# An antibody Fv against ribosomal protein uS17

The target is uS17, a protein of the small ribosomal subunit from Synechococcus sp. The site consists mainly of two loops rich in charged and polar residues, with adjoining strands.

Target: MAVKERVGTVVSDKMEKTVVVAVENRFPHPIYKKTVSRTTRYKVHDEDNRCQVGDRVRITETRPLSRSKRWAVAEIMTTKSGS

Starting Fv: VH: EVQLVQSGAEVKKPGASVKVSCKASGYTFTYYLMYWVRQAPGQGLEWIGEIDPEDGKTNFNEKFKSRATLTVDTSTSTAYLELSSLRSEDTAVYYCARGKTMDYWGQGTLVTVSS VL: DIQMTQSPSSLSASVGDRVTITCKASQNISKILAWFQQKPGKAPKGLIRSAYLLQSGVPSRFSGSGSGTDFTLTISSLQPEDFATYYCQQYDSKPRTFGQGTKVEIK

Modelled complex:
């Protein structure tokens, strides 16, 4: 069974075992044709405090961990150094 | 480029206060906690406390809580540590460091307390 | 307060050596441990977060492992710029606490 996933950027890591992840969605405006962007911010559980601001992360939907926390960090998406 | 630039060295007498500044650049100041850590000559590292630049909330090592004040000025992206009732054992290099993981540090500010 | 104990307190090694430094926490801190490098007269520099994740710009010869109370920093092939003092730090609970440091010297 697939779980819901999102990809976003960590924009706050000030809470214990919790980060804020910004997920950007782009879509064409139905009338004006120009690309429109909407950003949703998620409170995301980070059990091992592994994220820092600027990290690209994949998050998955979980059971509610608090009033506003229904997501957890699945993967930190980093490019290997060497370039 | 992330930079944390601290104020210059200070010489103080016992009983005085010192205020060390830490100016941040190259990142969004309010996104990270700011930490303060000190290192006495020839010694290890000791955590003083932290401040959230967004709302001014602080947490302190109990050892310093009665004498330390942490503040920020978000318009200049600058954090401040004030330490009062200085003693000779407060002689140390004082560092600011950003974020929960302390990935970037200021260059340090030597505070010397001597009579 | 969580005590962090590093071993050894110092070591001598040659360029190209594999160097291993250990850090023990007085209680379970999961993987919530960082490693720092400090050269004389300089501020510490972050190497590793979350026990095993390399910080940006850190060479791949540095690696970390461990969970719970026992942690290891490994330098797979020591380079001249790696002679420094290394600190572990727990950030699982407050106050944040550091190990006493491990000085890596040229043999």
């Amino acid at each position: 069974m697939a779980v819901k996933e999102r990809v976003g950027t960590v924009v706050s890591d000030k809470m214990e075992k919790t980060v804020v992840v910004a997920v950007e969605n782009r879509f064409p405006h139905p009338i004006y044709k120009k690309t429109v962007s909407r950003t949703t911010r998620y409170k995301v559980h980070d059990e091992d405090n592994r994220c820092q601001v600027g990290d690209r992360v994949r998050i998955t939907e979980t059971r509610p961990l608090s009033r506003s926390k229904r997501w957890a960090v699945a993967e930190i998406m980093t490019t290997k150094s060497g370039s | 480029e992330v930079q944390l630039v601290q104020s210059g060295a200070e010489v103080k007498k016992p009983g005085a206060s010192v205020k060390v500044s830490c100016k941040a650049s190259g990142y969004t100041f309010t996104y990270y906690l700011m930490y303060w850590v000190r290192q006495a000559p020839g010694q290890g590292l000791e955590w003083i406390g932290e401040i959230d630049p967004e709302d001014g909330k602080t947490n302190f090592n109990e050892k310093f809580k009665s004498r330390a004040t942490l503040t920020v000025d978000t318009s200049t992206s600058t954090a401040y540590l004030e330490l009062s009732s200085l003693r000779s054992e407060d002689t140390a290099v004082y560092y600011c460091a950003r974020g929960k993981t302390m990935d970037y540090w200021g260059q340090g500010t030597l505070v010397t307390v001597s009579s | 307060d969580i005590q962090m104990t590093q071993s050894p307190s110092s070591l001598s090694a040659s360029v190209g050596d594999r160097v291993t430094i250990t850090c023990k926490a007085s209680q379970n801190i999961s993987k919530i441990l960082a490693w720092f490098q400090q050269k004389p007269g300089k501020a510490p520099k972050g190497l590793i977060r979350s026990a095993y994740l390399l910080q940006s710009g850190v060479p791949s010869r540095f690696s970390g492992s461990g969970s719970g109370t026992d942690f290891t920093l490994t330098i797979s092939s020591l380079q001249p710029e790696d002679f420094a003092t290394y600190y572990c730090q727990q950030y699982d609970s407050k106050p944040r606490t550091f190990g006493q440091g491990t000085k890596v010297e040229i043999k």

H: and L: mark the heavy and light chains, each numbered sequentially; unprefixed residues are the target's. The structures are models, and every effect on binding is predicted from them, not measured.

## Trial 1: H:Y31→T, L:S30→R

H:Y31 rests on V11, and L:S30 grazes D48. Predicted affinity holds about level, so the starting design remains the incumbent. Threonine packs against V53, while arginine pairs with E47 but approaches the like-charged K17. H:K100 loses its backbone partners, so gains and losses may cancel.

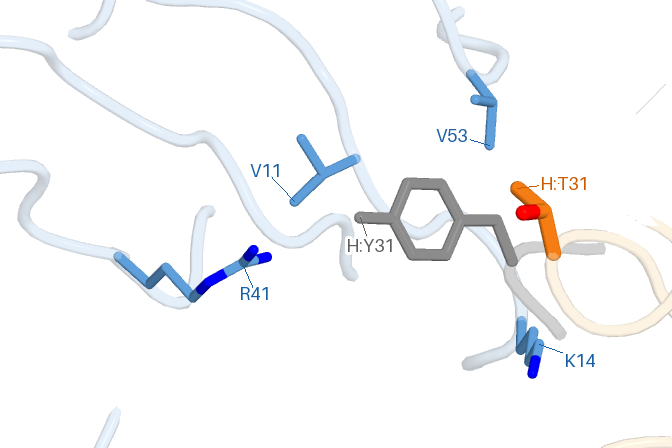
H:Y31→T near V11, K14, R41 and V53, with old side chains gray, new ones orange and target residues blue in all close-ups. Throughout, dashed lines are the polar contacts of just the one model drawn; some don't hold up in repeat predictions, and the text doesn't count them.

## Trial 2: H:Y31→T, H:Y32→M

H:Y31 lies on V11; H:Y32 packs on V53 and hydrogen-bonds to its backbone. The modelled interface improves, and both replacements are kept. Threonine only brushes the target, and methionine retains the packing without the bond. These contacts do not explain the gain.

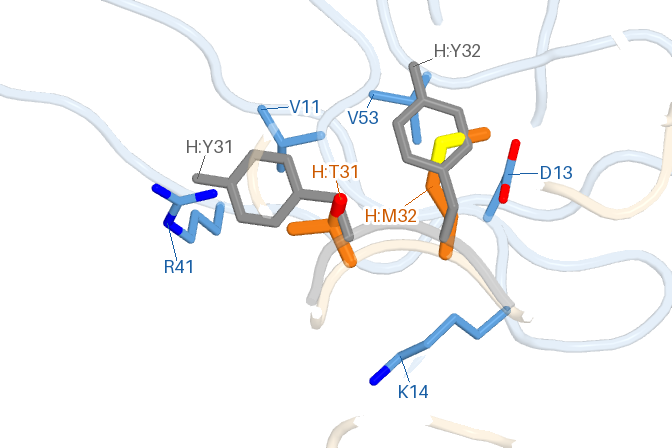
H:Y31→T and H:Y32→M near V11, D13, K14, R41 and V53.

## Trial 3: H:T30→K, H:K100→H

H:T30 bonds to K14 through its own backbone. H:K100 lies against D13 and N49, bonding to N49 and the M15 backbone. Predicted affinity falls, and the incumbent stays. The K14 bond survives, but histidine engages only D13, probably being too short to span both loops.

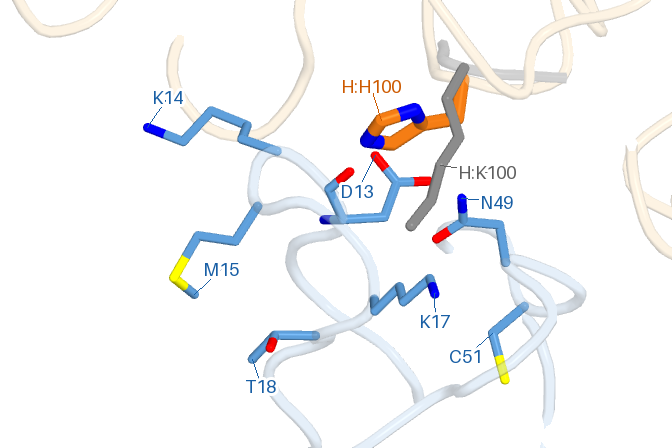
H:K100→H near D13, M15 and N49.

## Trial 4: H:M32→Y, H:D103→E

H:M32 packs on V53, and H:D103 barely reaches Q52. The calculation is indifferent, and neither replacement is kept. Both new residues make much the same contacts, suggesting that V53 accepts either bulky side chain.

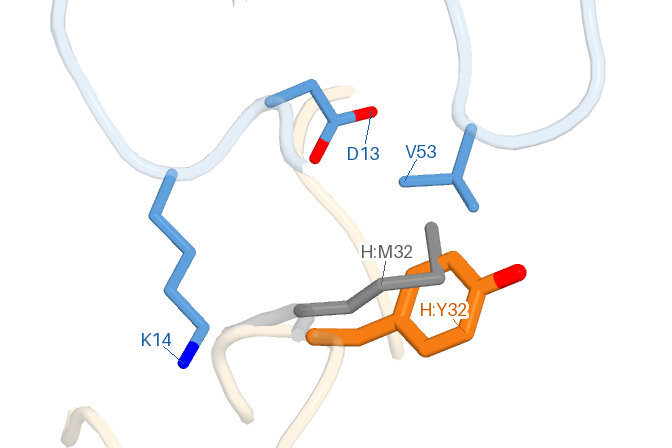
H:M32→Y near D13, K14 and V53.

## Trial 5: H:T31→N, L:R49→H, L:L53→F

H:T31 skims V11 through K14, and L:L53 packs on R50. The framework residue L:R49 bonds to the R50 backbone, lies on Q52 and pairs with D55. This variant is strongly disfavored by the calculation and dropped. It has no reliable pose, so the cause cannot be read from contacts.

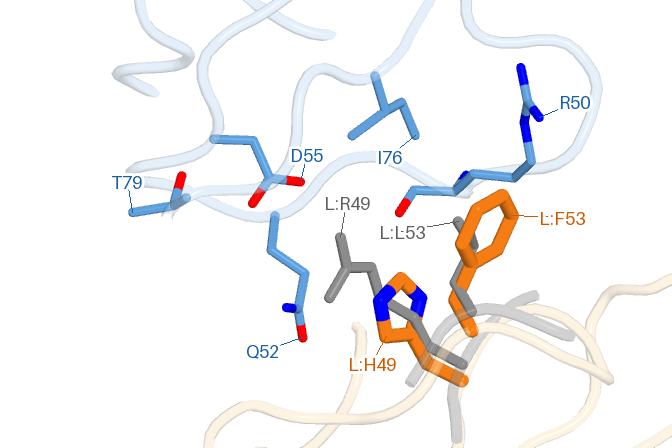
L:R49→H and L:L53→F near R50, Q52 and D55.

## Trial 6: H:K100→R, H:D103→R

H:K100 spans D13, M15 and N49, while H:D103 sits peripherally by Q52. Predicted affinity rises sharply, making this the incumbent. H:R100 keeps lysine's contacts, adds hydrogen bonds to the backbone of D13, T18 and C51, and forms a salt bridge with D46. H:R103 still only grazes Q52. The broad guanidinium at H:100, able to donate bonds in several directions, is the likelier cause, though neither replacement is tested alone.

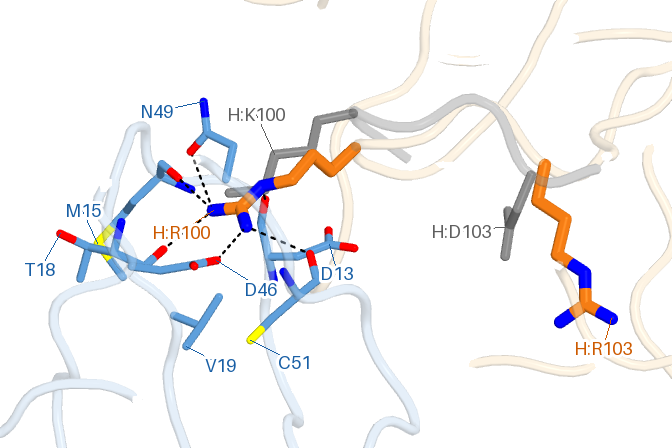
H:K100→R and H:D103→R near D13, M15, T18, D46, N49 and C51.

## Trial 7: H:L33→I, L:Y91→P

H:L33 packs against K14; L:Y91 now only brushes N49. The variant is predicted to bind worse and is set aside. Isoleucine still meets K14, whereas proline makes no lasting contact and may distort CDR-L3.

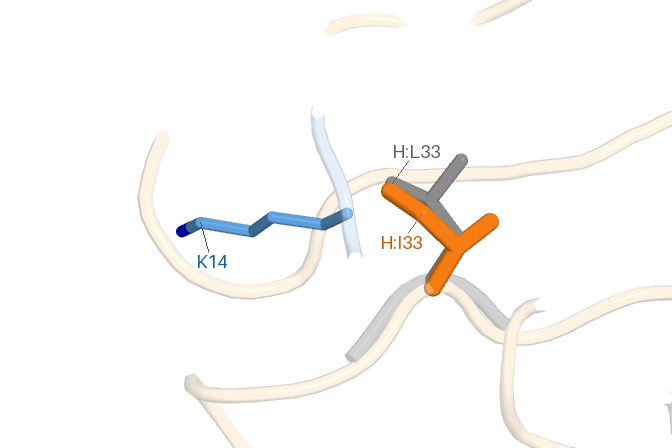
H:L33→I beside K14.

## Trial 8: L:R49→H, L:L54→F

L:R49 engages R50, Q52 and D55, and L:L54 rests on S81. The modelled interface deteriorates, so the incumbent stands. Histidine keeps only the R50 backbone bond, and phenylalanine skims the target's tail. Losing the D55 salt bridge plausibly contributes.

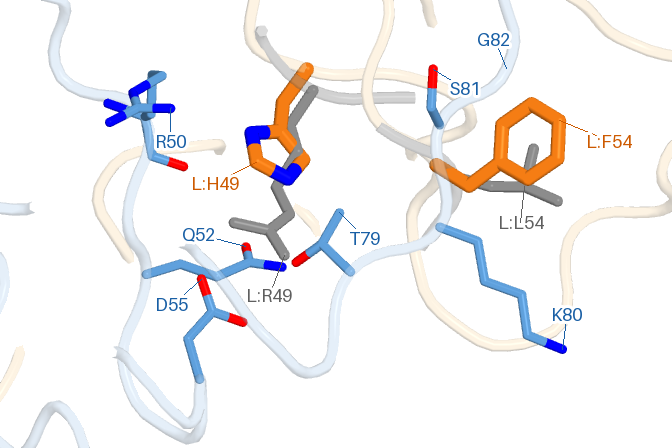
L:R49→H and L:L54→F near R50, Q52, D55 and S81.

## Trial 9: H:L33→W, L:K94→E

H:L33 lies on K14, and L:K94 pairs with E16. Predicted affinity falls steeply; both replacements are discarded. Tryptophan packs on K14 and bonds to its backbone, but H:R100 loses backbone partners D13 and T18, perhaps displaced by the added bulk. The charge reversal also removes the E16 salt bridge.

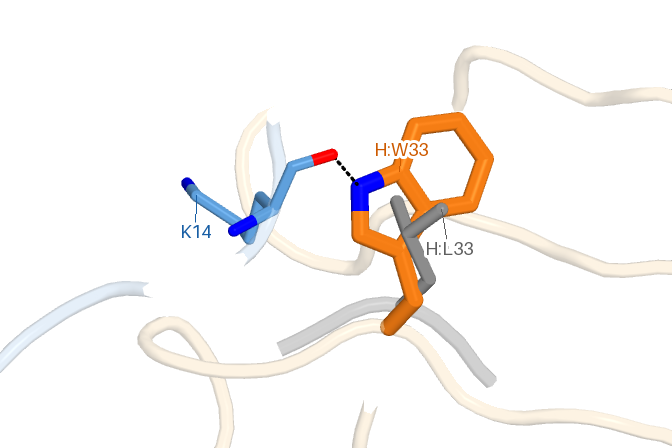
H:L33→W beside K14.

## Trial 10: H:T31→D, L:Q55→E

The backbone of H:T31 bonds to S12, and L:Q55 bonds to Q52. The calculation disfavors the pair, leaving the incumbent in place. Glutamate preserves its bond, but aspartate loses S12. Extra negative charge may sit poorly near target acids such as D13.

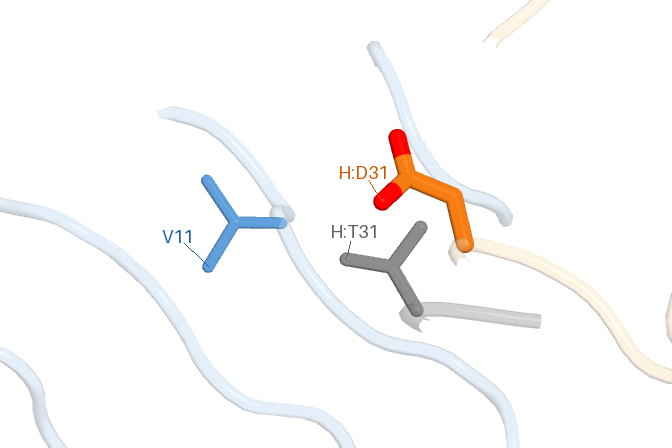
H:T31→D beside V11.

## Trial 11: H:D52→R, L:S50→T

H:D52 forms a salt bridge with K14; L:S50 touches R50. Predicted affinity falls, and neither is retained. Threonine gains a bond to the R50 backbone, but arginine scarcely touches K14. Exchanging an attractive charge for a repulsive one is the probable cost.

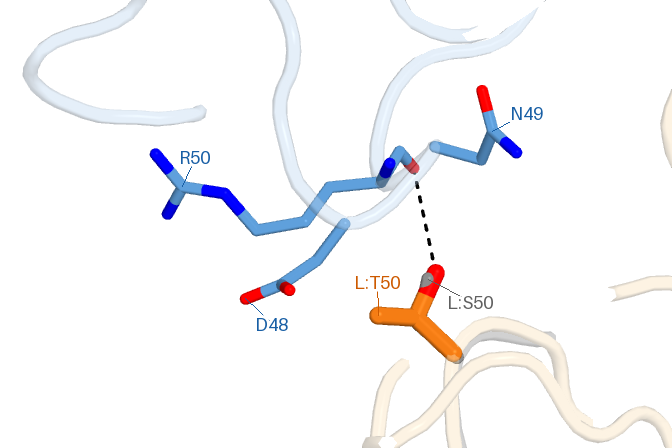
L:S50→T near D48, N49 and R50.

## Trial 12: H:R100→K, L:S50→V, L:Y91→K

H:R100 ties the two loops together, L:S50 meets R50, and L:Y91 grazes N49. The variant is predicted to bind far worse and is dropped. No dependable pose emerges. Earlier designs dock with H:K100, so that reversion alone is unlikely to explain this.

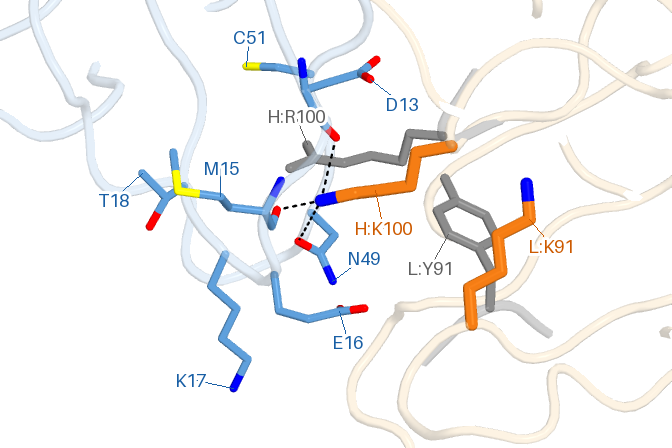
H:R100→K and L:Y91→K near D13, M15, E16 and N49.

## Trial 13: L:R49→Y, L:L54→S, L:Y91→M

L:R49 holds R50, Q52 and D55, L:L54 touches S81, and L:Y91 brushes N49. The modelled interface deteriorates, and the incumbent remains. Tyrosine engages R50 and Q52 but not D55, serine loses contact, and methionine contributes little. The pose shifts and H:R100 sheds backbone partners, which may add to the loss.

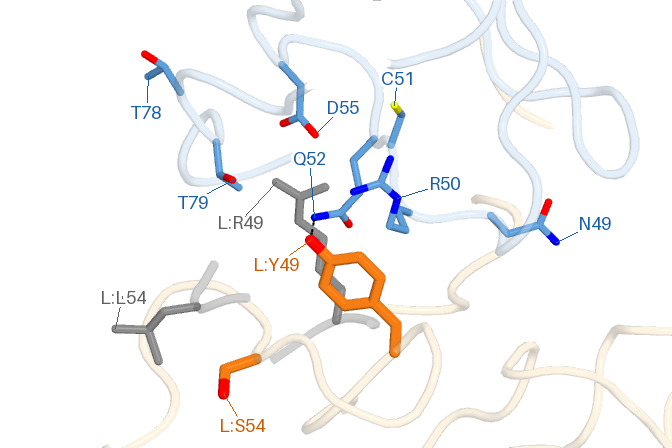
L:R49→Y and L:L54→S near R50, Q52 and D55.

## Trial 14: H:R100→I, L:S30→P, L:D92→A

H:R100 anchors both loops, L:S30 bonds to D48, and L:D92 pairs with K17. Predicted affinity drops heavily; nothing is carried forward. The pose moves and all these polar interactions vanish. Isoleucine still packs on D13 and N49, suggesting that packing alone is insufficient here.

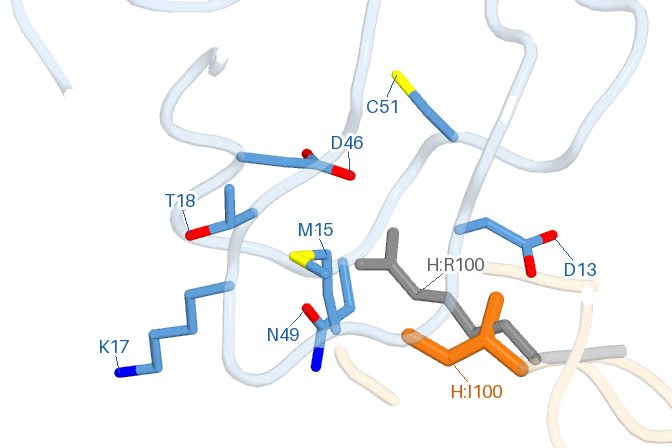
H:R100→I near D13, D46 and N49.

## Trial 15: H:R98→L, L:I32→K, L:Y52→V

H:R98 has no lasting target contact, L:I32 lies against D48 and N49, and L:Y52 against G82. The calculation favors this set, which becomes the incumbent. Lysine packs on D48, neither leucine nor valine holds a contact, and H:T31 gains S12 packing and a backbone bond with D13. Positive charge beside the acidic loop may help, but no salt bridge appears and credit cannot be apportioned.

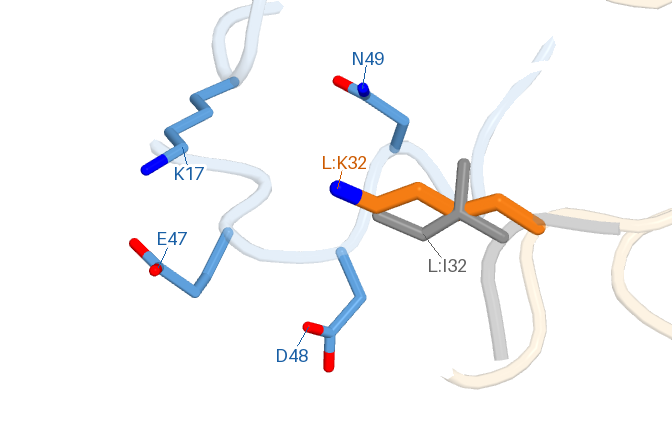
L:I32→K near K17, E47, D48 and N49.

## Trial 16: H:R100→L, L:S30→R

H:R100 carries its polar network, while L:S30 only grazes D48. This pair is predicted to bind much worse and is not kept. L:R30 gains salt bridges with E47 and D48, but leucine retains only packing and its own backbone bond to D13. Peripheral charge pairs apparently cannot replace the central guanidinium.

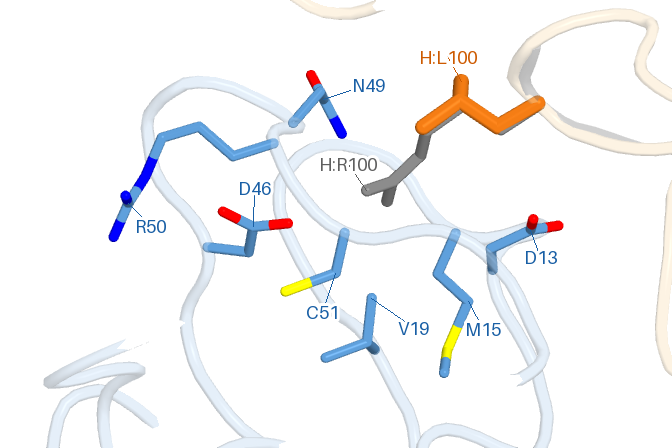
H:R100→L near D13, M15, D46 and N49.

## Trial 17: H:T31→Y, H:G99→H

H:T31 packs on S12 and bonds through its backbone to S12 and D13; H:G99 brushes D13. The modelled interface deteriorates badly, and the incumbent is unchanged. Tyrosine loses those bonds, histidine presses on Q52 and V53, and H:R100 loses bonds to D13 and T18. Added bulk probably prevents close approach.

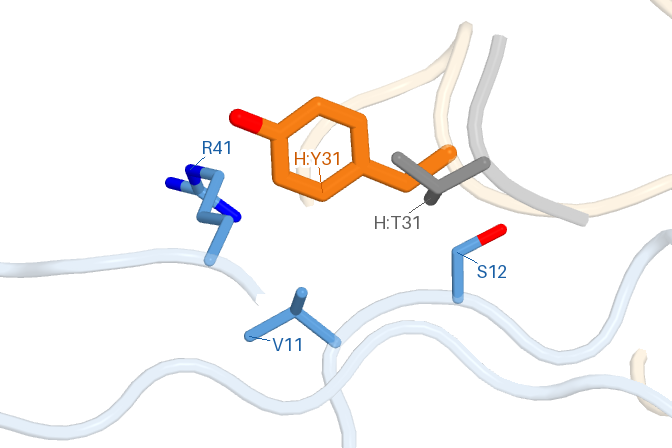
H:T31→Y near V11, S12 and R41.

## The resulting design

The best design comes from trial 15 and carries H:Y31→T, H:Y32→M, H:R98→L, H:K100→R, H:D103→R, L:I32→K and L:Y52→V. It is predicted to bind far better than the start, with moderate confidence in the modelled interface.

Final Fv: VH: EVQLVQSGAEVKKPGASVKVSCKASGYTFTTMLMYWVRQAPGQGLEWIGEIDPEDGKTNFNEKFKSRATLTVDTSTSTAYLELSSLRSEDTAVYYCALGRTMRYWGQGTLVTVSS VL: DIQMTQSPSSLSASVGDRVTITCKASQNISKKLAWFQQKPGKAPKGLIRSAVLLQSGVPSRFSGSGSGTDFTLTISSLQPEDFATYYCQQYDSKPRTFGQGTKVEIK

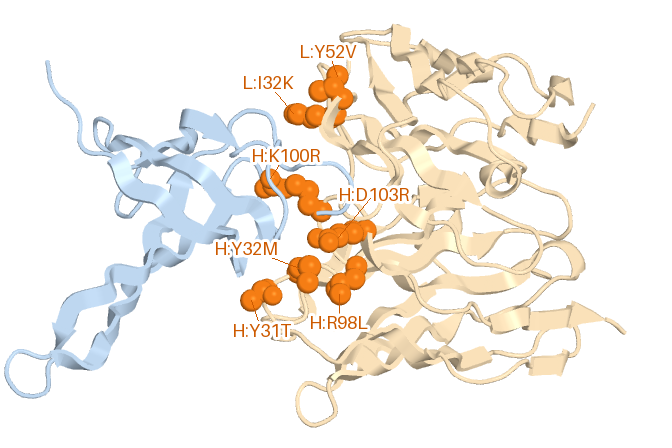
The final complex, with the target pale blue, the binder pale orange and side chains differing from the start as orange spheres.

## What uS17 wants from a binder

Above all, the predictions favor arginine at H:100, pairing with D46 and bonding to the backbone of both loops. Around K14 they favor acids at H:52 and H:54, with leucine at H:33. A small residue at H:31 appears to let the backbone approach S12 and D13, while methionine or tyrosine at H:32 covers V53. On the light chain, the favored designs keep L:R49 for D55 and hydrogen bonding to Q52 from L:Q55, and the best adds L:K32 beside D48.

The calculations argue against aliphatic residues at H:100, added bulk at H:31, H:33 or H:99, and charge reversals facing K14 or E16. Because the replacements always come in groups, these preferences remain inferences.